User: The target is a glycosyltransferase subfamily 4-like N-terminal domain-containing protein from Actinomycetes.

Target sequence: MRIVQLANFYSPTSGGLRTVVDTLGRGYATRGHERVLVVPGDRARRRRTAGGWLITVPGVPVGGGYRVMPRSGPVLRLLDDLAVGPVSIEVSDKTTLLTAGEWARRRGVRTVLFSHERLDRWIAARLPRLEALGGSLFARAVHGWNRGIASRFDTVVVTSDYAEREFAGLDVSLRRVPLGVDLATFRPARAARARTGPVRLVYAGRLSPEKNPAAAVGAVRELLSAGTRVRLDVYGEGPERVRLARQARDLPVVFHGHVGDRAALAAALARADVAFAPSVAETFGLSILEAMACGTPVVTSVTGGAPELLSPGAGVAVPATPAGLAAGVAEVLSWPVAVRRAAARERAERFPWSRTIEAMLALHTSSAS

Starting binder: KMSKKERETLRYFEEALLEIVYDYENGIINEREFHRKLAKFLIYFIGFVRSSSDDDDDDDDDDR

In silico complex, binder last:
Amino acid sequence: MRIVQLANFYSPTSGGLRTVVDTLGRGYATRGHERVLVVPGDRARRRRTAGGWLITVPGVPVGGGYRVMPRSGPVLRLLDDLAVGPVSIEVSDKTTLLTAGEWARRRGVRTVLFSHERLDRWIAARLPRLEALGGSLFARAVHGWNRGIASRFDTVVVTSDYAEREFAGLDVSLRRVPLGVDLATFRPARAARARTGPVRLVYAGRLSPEKNPAAAVGAVRELLSAGTRVRLDVYGEGPERVRLARQARDLPVVFHGHVGDRAALAAALARADVAFAPSVAETFGLSILEAMACGTPVVTSVTGGAPELLSPGAGVAVPATPAGLAAGVAEVLSWPVAVRRAAARERAERFPWSRTIEAMLALHTSSAS
Amino acid sequence: KMSKKERETLRYFEEALLEIVYDYENGIINEREFHRKLAKFLIYFIGFVRSSSDDDDDDDDDDR
């Protein structure tokens, strides 16, 4: 079968969206399907890759070096050309690509919208005054937006129960398909770690207000004040970097910058005793699974989708404040080391990418077109 | 910390969103117009959010 993935905001630095789209696409190709990825670019191009065809459509610049494919014409004409034989369309965009759902309906072509982010919480986390200015009105309007999405696509895929709630009460074929983790790259260290140094904490993620890295830095101060010797290793970049470095000036916190080498990141996670994931609005949390796959328990926020990834002994969900995160670390450290590390790894092993890929293939292939 | 220009742009995005939402909820615009306006808002807002993460020229300790 031909599976066409359409994505906006697809770039080397897109993080989670690119990881998901690429991993799904490679999974489809290795299972004998013809994968076509369609993304915005500076000009029309077609290129054969290991993961199938890569097609660029001239995109509209929208800032930050990103482009979006225009509303309908070029994308829909491309879909006309691609819709030869059995075909299914996977849309990773809630903006200009919704017209692909209408196109597919008119032709009896199967469509899936992959909802990567819970829209209402994604916007609210980045517009902090929004709830004070009109939060309930905004929530109702986003519900109306999601009704429009539901009416255009055969299936909407979400990655968590938290994300599923955005579609509550809508007449939509909704499927919860959890994401996965690369269990071969992210795995426990082979050698036992020395236990004579400080407790090793890790934060790996974007350094932006919505990810709440400041609370992790604050937790270091709380832990030191309580007599726990700790060190925090921070991996990632973002607008909060300088403020975080200033906050951490007298603390045992090391900023490593962005780590492009996945093996190096995996080794860093495996060396840690506890990982922080303090975002209050995380839709799924790929980084949480990566830490857990390395045998490293995670302290998450009680809010958002992150708690859904935990199991007993794999981590704790806490109020995402310095004191809450510090208490979460103290709780995790009270568990036997071998037990908590095994629990984290065992929980992550429930999330192989193969399960995600096969669930998506069932959606793409489950009925005759 | 956001620059002064970024804070002003964020304020404009807040006001634009609330206007779109107000107009839709009060029947000033229909569902088709709402989807079109929100889609346009989203593409530029996402672009703004991602451009802010790439810029390190305002990483001083001021409140820009």

Advisor: All structures here are computed, as is every verdict on whether binding strengthens, weakens or holds; nothing is measured.

User: What do R11H and D61N do to the binder?

Advisor: They are predicted to be harmless, and the starting design remains the current lead. In a shifted pose, His11 on the first helix hydrogen-bonds to target Arg129, which the arginine only grazed. Position 61, in the acidic tail, has no stable partner before or after.

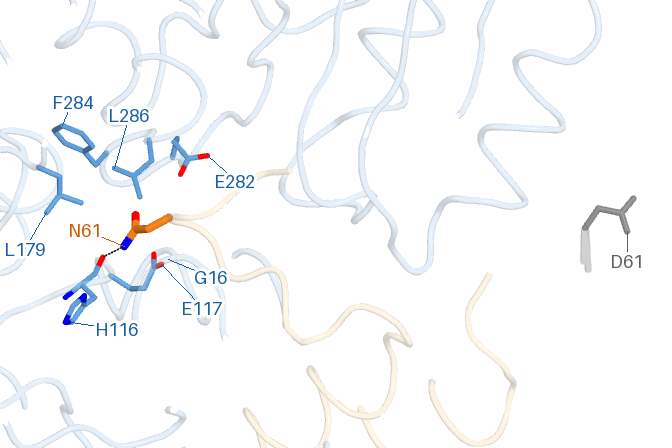
D61N near target His116 and Glu282, with the old side chain gray, the new one orange and target residues blue. Here and below, any dashes link polar atoms that lie close in one sampled model; the text counts only contacts that most of the models share.

User: What about Y22F with D59A?

Advisor: The prediction is level. Phe22 loses the tyrosine's faint contact with target Leu137, and Ala59 leaves target Val242 as the pose moves, so neither contact seems essential.

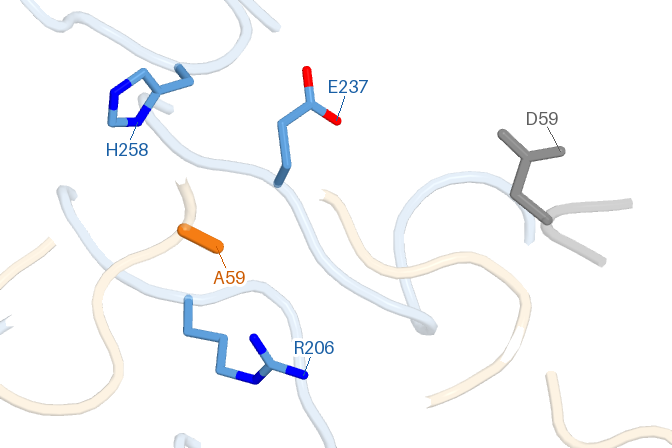
D59A with target Arg206, Glu237 and His258.

User: And D60Y alone?

Advisor: This candidate comes out even. The aspartate only brushed target Val242, whereas the larger ring rests against target Gly205 and Leu265 in a shifted pose, without predicted benefit.

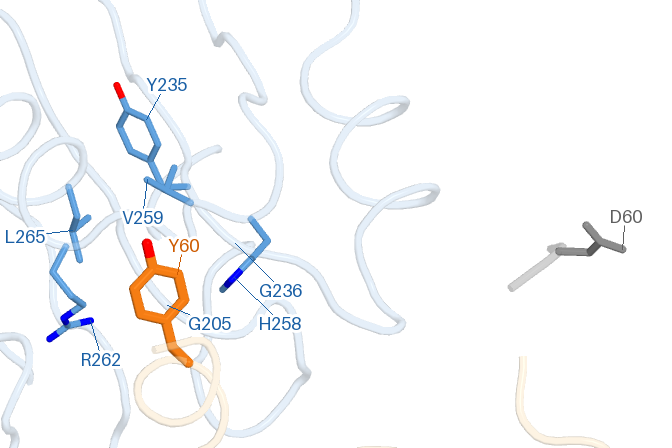
D60Y with target Gly205, His258 and Leu265.

User: How do H35M and D54Y fare?

Advisor: They come out ahead in the prediction, giving a new current lead. Met35, on the second helix, lies against target Trp145 and Gly148 as histidine did, and its flexible, nonpolar chain may suit that surface better. The pose shifts, and binder Glu31 gains a salt bridge to target Arg152. Tyr54 has no lasting contact, but neither substitution is tested alone.

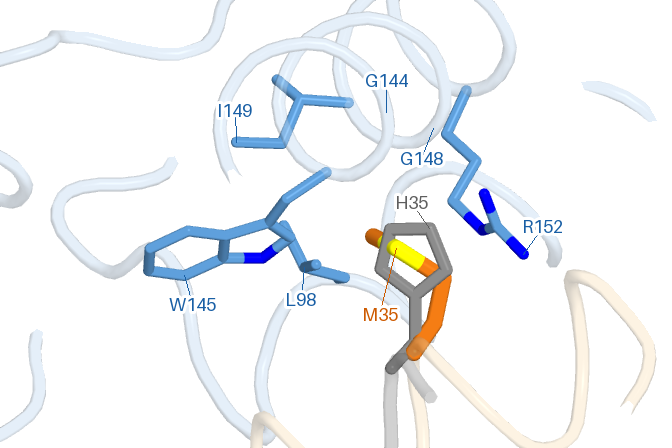
H35M with target Trp145, Gly148, Ile149 and Arg152.

User: Suppose we add E14S, F34W and A39L.

Advisor: That combination is predicted to be harmful and is dropped. Ser14 is short and uncharged, losing glutamate's salt bridge and backbone hydrogen bond to target Arg129. Trp34 trades target Trp145 for Gly144, while Leu39 reaches beyond target Thr95 to Thr96 and Trp145. The pose shifts and binder Glu31 loses its salt bridge. Added bulk may displace the second helix, though the blame cannot be assigned.

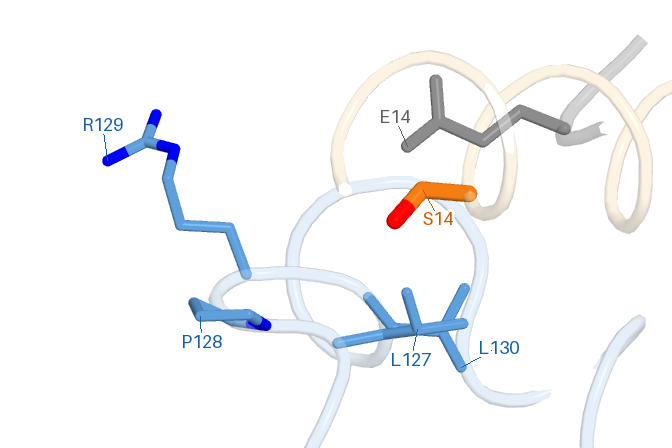
E14S with target Leu127, Arg129 and Leu130.

User: What happens with I43L, I46K and D60Y?

Advisor: This candidate comes out ahead in the prediction and becomes the current lead. Leu43 keeps target Phe9, Val68 and Thr95 but releases Val62. Lys46 meets target Phe9 and Trp122 as isoleucine did, plausibly through its hydrocarbon stem. In the shifted pose, Tyr60 goes from glancing contacts to nestling among target Leu17, Val20, Leu179 and Leu286, with a hydrogen bond to His116. Since D60Y alone made no difference earlier, the helix substitutions or the combination may matter.

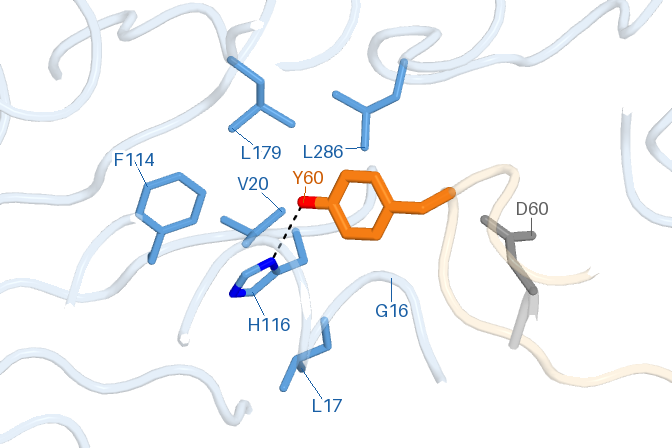
D60Y with target Leu17, Val20, His116 and Leu286.

User: What about E14Q and Y60H?

Advisor: The pair is predicted to be harmless, so the current lead stays. Gln14 touches target Arg129 without a salt bridge. The smaller His60 still hydrogen-bonds to target His116 but loses the surrounding leucines. Both the charge at 14 and the full tyrosine ring appear dispensable.

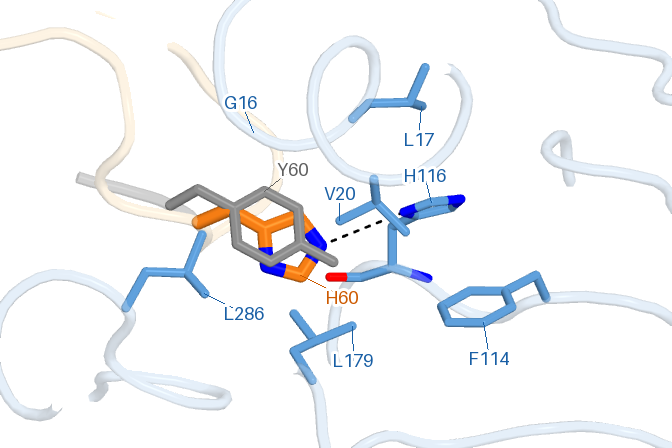
Y60H with target Gly16, Val20 and His116.

User: And D61I?

Advisor: Predicted binding holds steady. Isoleucine gives up the aspartate's salt bridge to target Lys211 and hydrogen bond to Ser287, but also removes a negative charge near Glu282. The pose shifts and binder Tyr60 loses part of its packing, suggesting that the tail's placement matters little.

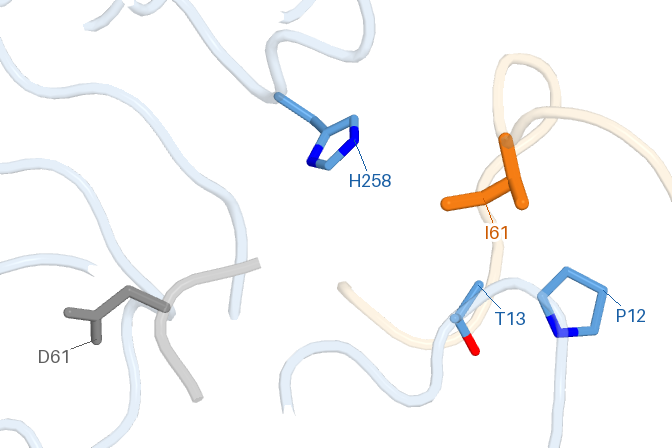
D61I with target Pro12, Thr13 and His258.

User: What does L17F do?

Advisor: It is predicted to be helpful and joins the current lead. On the first helix, leucine touched target Leu130 and Phe138; phenylalanine keeps both and extends to Ala141 and Trp145. The larger aromatic ring probably fills this hydrophobic patch more completely. Binder Glu31 also regains its salt bridge to target Arg152. As the only substitution, L17F can take the credit.

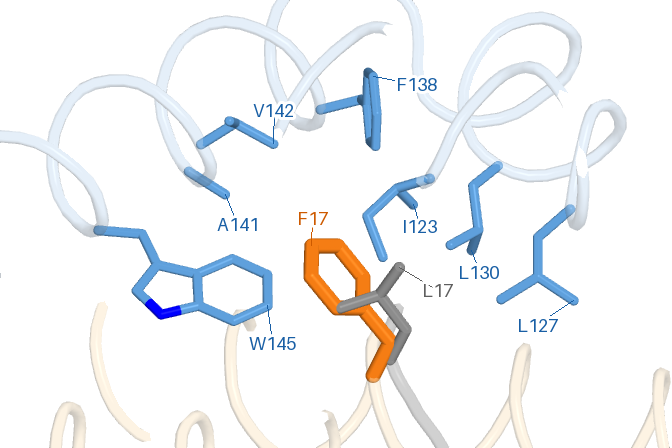
L17F with target Leu130, Phe138, Ala141 and Trp145.

User: How about R64Y, at the end of the tail?

Advisor: The prediction puts it level with the current lead. Arginine had no regular partner, while Tyr64 lies against target Ala204, Gly205 and Leu265 and hydrogen-bonds to Glu290. These new contacts do not explain the unchanged outcome.

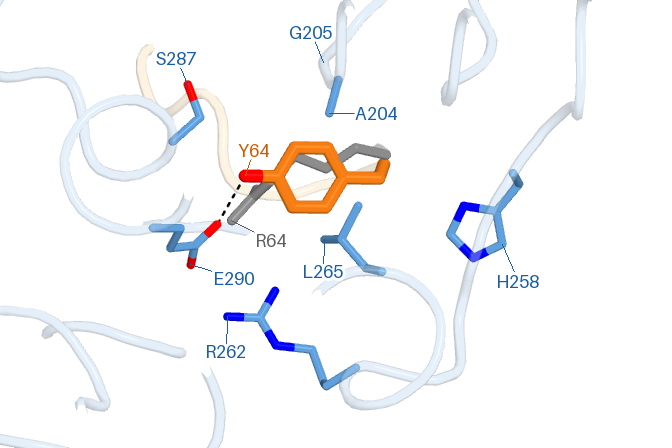
R64Y with target Ala204, Leu265 and Glu290.

User: And A39G?

Advisor: It is predicted to be harmless, with no gain. Removing the methyl group turns packing against target Thr95 into a light touch on Lys94 and Thr95. New salt bridges, from binder Arg32 and Lys46 to target Glu102 and Glu117 respectively, may compensate.

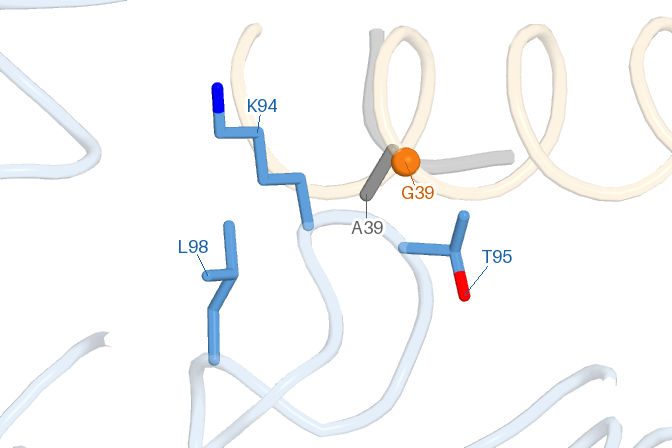
A39G with target Lys94, Thr95 and Leu98.

User: What of V21A, D62S and D63S?

Advisor: Together they leave the prediction about the same. Ala21 keeps target Leu137 but loses Ala141, which binder Phe34 now touches. In the previously loose tail, Ser62 skims the target and the Ser63 backbone hydrogen-bonds to target His258.

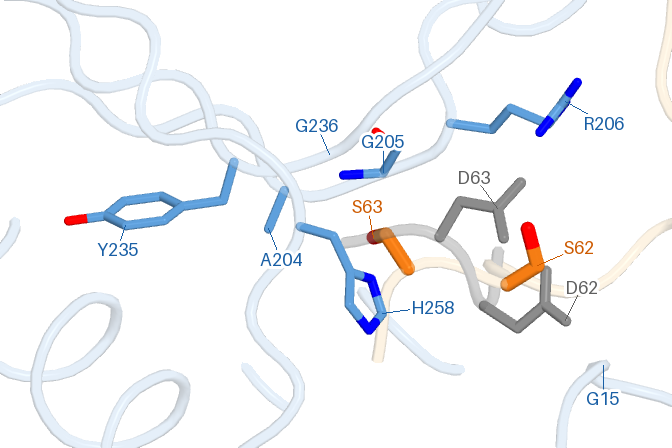
D62S and D63S with target Gly205, Arg206 and His258.

User: What if D61I is paired with D63S?

Advisor: That candidate comes out neither ahead nor behind. The aspartates only graze target Arg206 and Glu237, and their replacements are just as loose near target Gly205 and His258, so little is lost or gained.

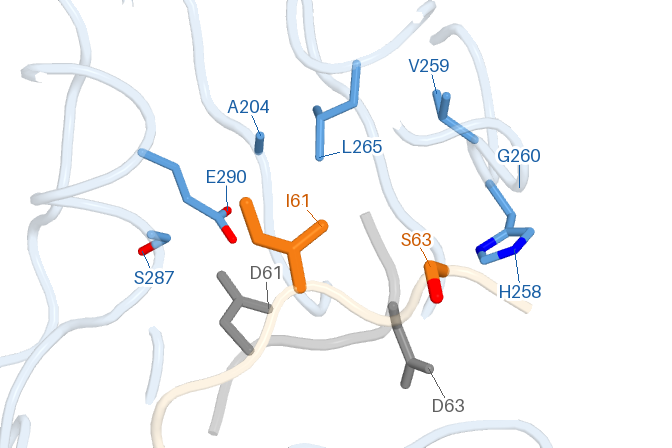
D61I and D63S with target His258, Val259 and Gly260.

User: Does S51A matter?

Advisor: It is predicted to be harmless. This residue, at the end of the second helix, hydrogen-bonds to target Val62 backbone to backbone, which alanine also does.

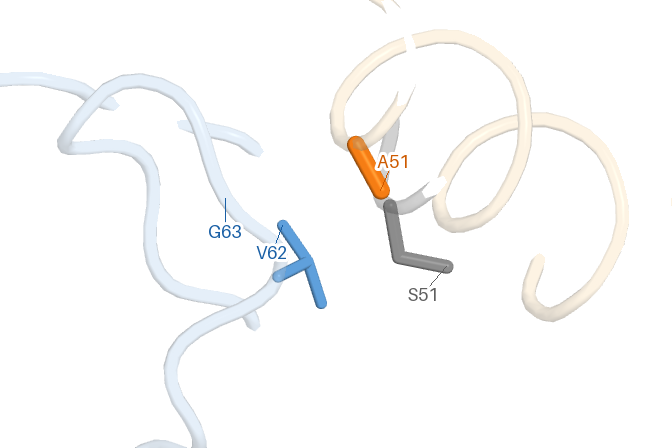
S51A with target Val62 and Gly63.

User: How do D57L and D63N compare?

Advisor: They tie with the current lead in the prediction. Unlike the unengaged aspartate, Leu57 meets target Phe9, and its backbone hydrogen-bonds to Trp122. Position 63 remains loose. Binder Ser51 loses its bond to target Val62, possibly offsetting the gain.

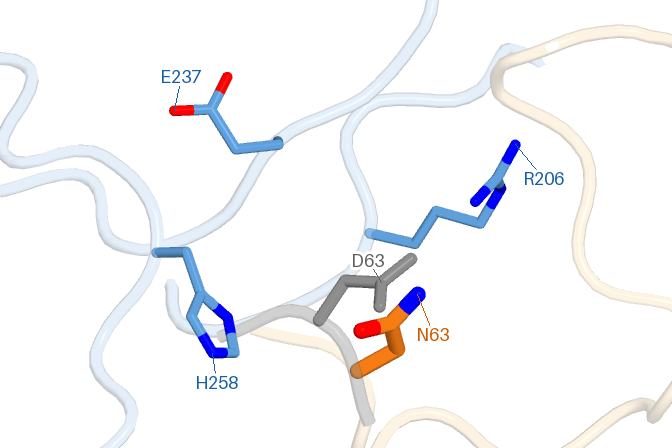
D63N with target Arg206, Glu237 and His258.

User: And D62S alone?

Advisor: Predicted binding is essentially unchanged. Serine hydrogen-bonds to the backbone of target Gly16, where aspartate had no steady partner, but binder Asp61 now sits near the like-charged target Glu282.

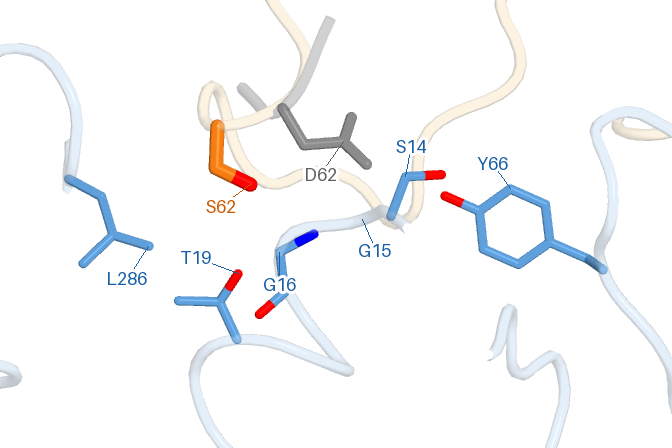
D62S with target Gly15, Gly16 and Thr19.

User: Which design is best overall, and what does this target want?

Advisor: The best carries L17F, H35M, I43L, I46K, D54Y and D60Y. It comes out far ahead of the start in the prediction, with a confidently modelled interface.

Final binder: KMSKKERETLRYFEEAFLEIVYDYENGIINEREFMRKLAKFLLYFKGFVRSSSYDDDDDYDDDR

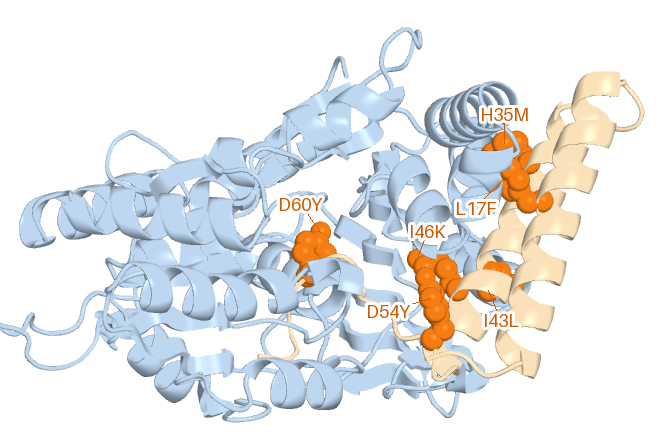
The final complex, with the target pale blue, the binder pale orange and the changed side chains as orange spheres.

The predictions favor two helices presenting mostly hydrophobic side chains. The clearest preference is for an aromatic ring at binder position 17, reaching target Leu130, Phe138, Ala141 and Trp145. Binder Met35, Leu38, Phe41 and Leu42 also gather around that tryptophan. Further along, binder Leu43 and Lys46 cover target Phe9, while binder Phe45 and Val49 meet target Trp122 and Arg126. Met35, Leu43 and Lys46 are supported only in combinations, and several other contact positions are never varied.

Binder Glu14, Glu25 and Glu31 pair with target Arg129, Arg140 and Arg152 respectively, though glutamine appears tolerated at 14. Small residues fit at 39. The predictions argue against combining serine at 14 with bulkier residues at 34 and 39. They also give little reason to build on the acidic tail: substitutions confined to it bring no gain, and even Tyr60 has no steady contact in the final model.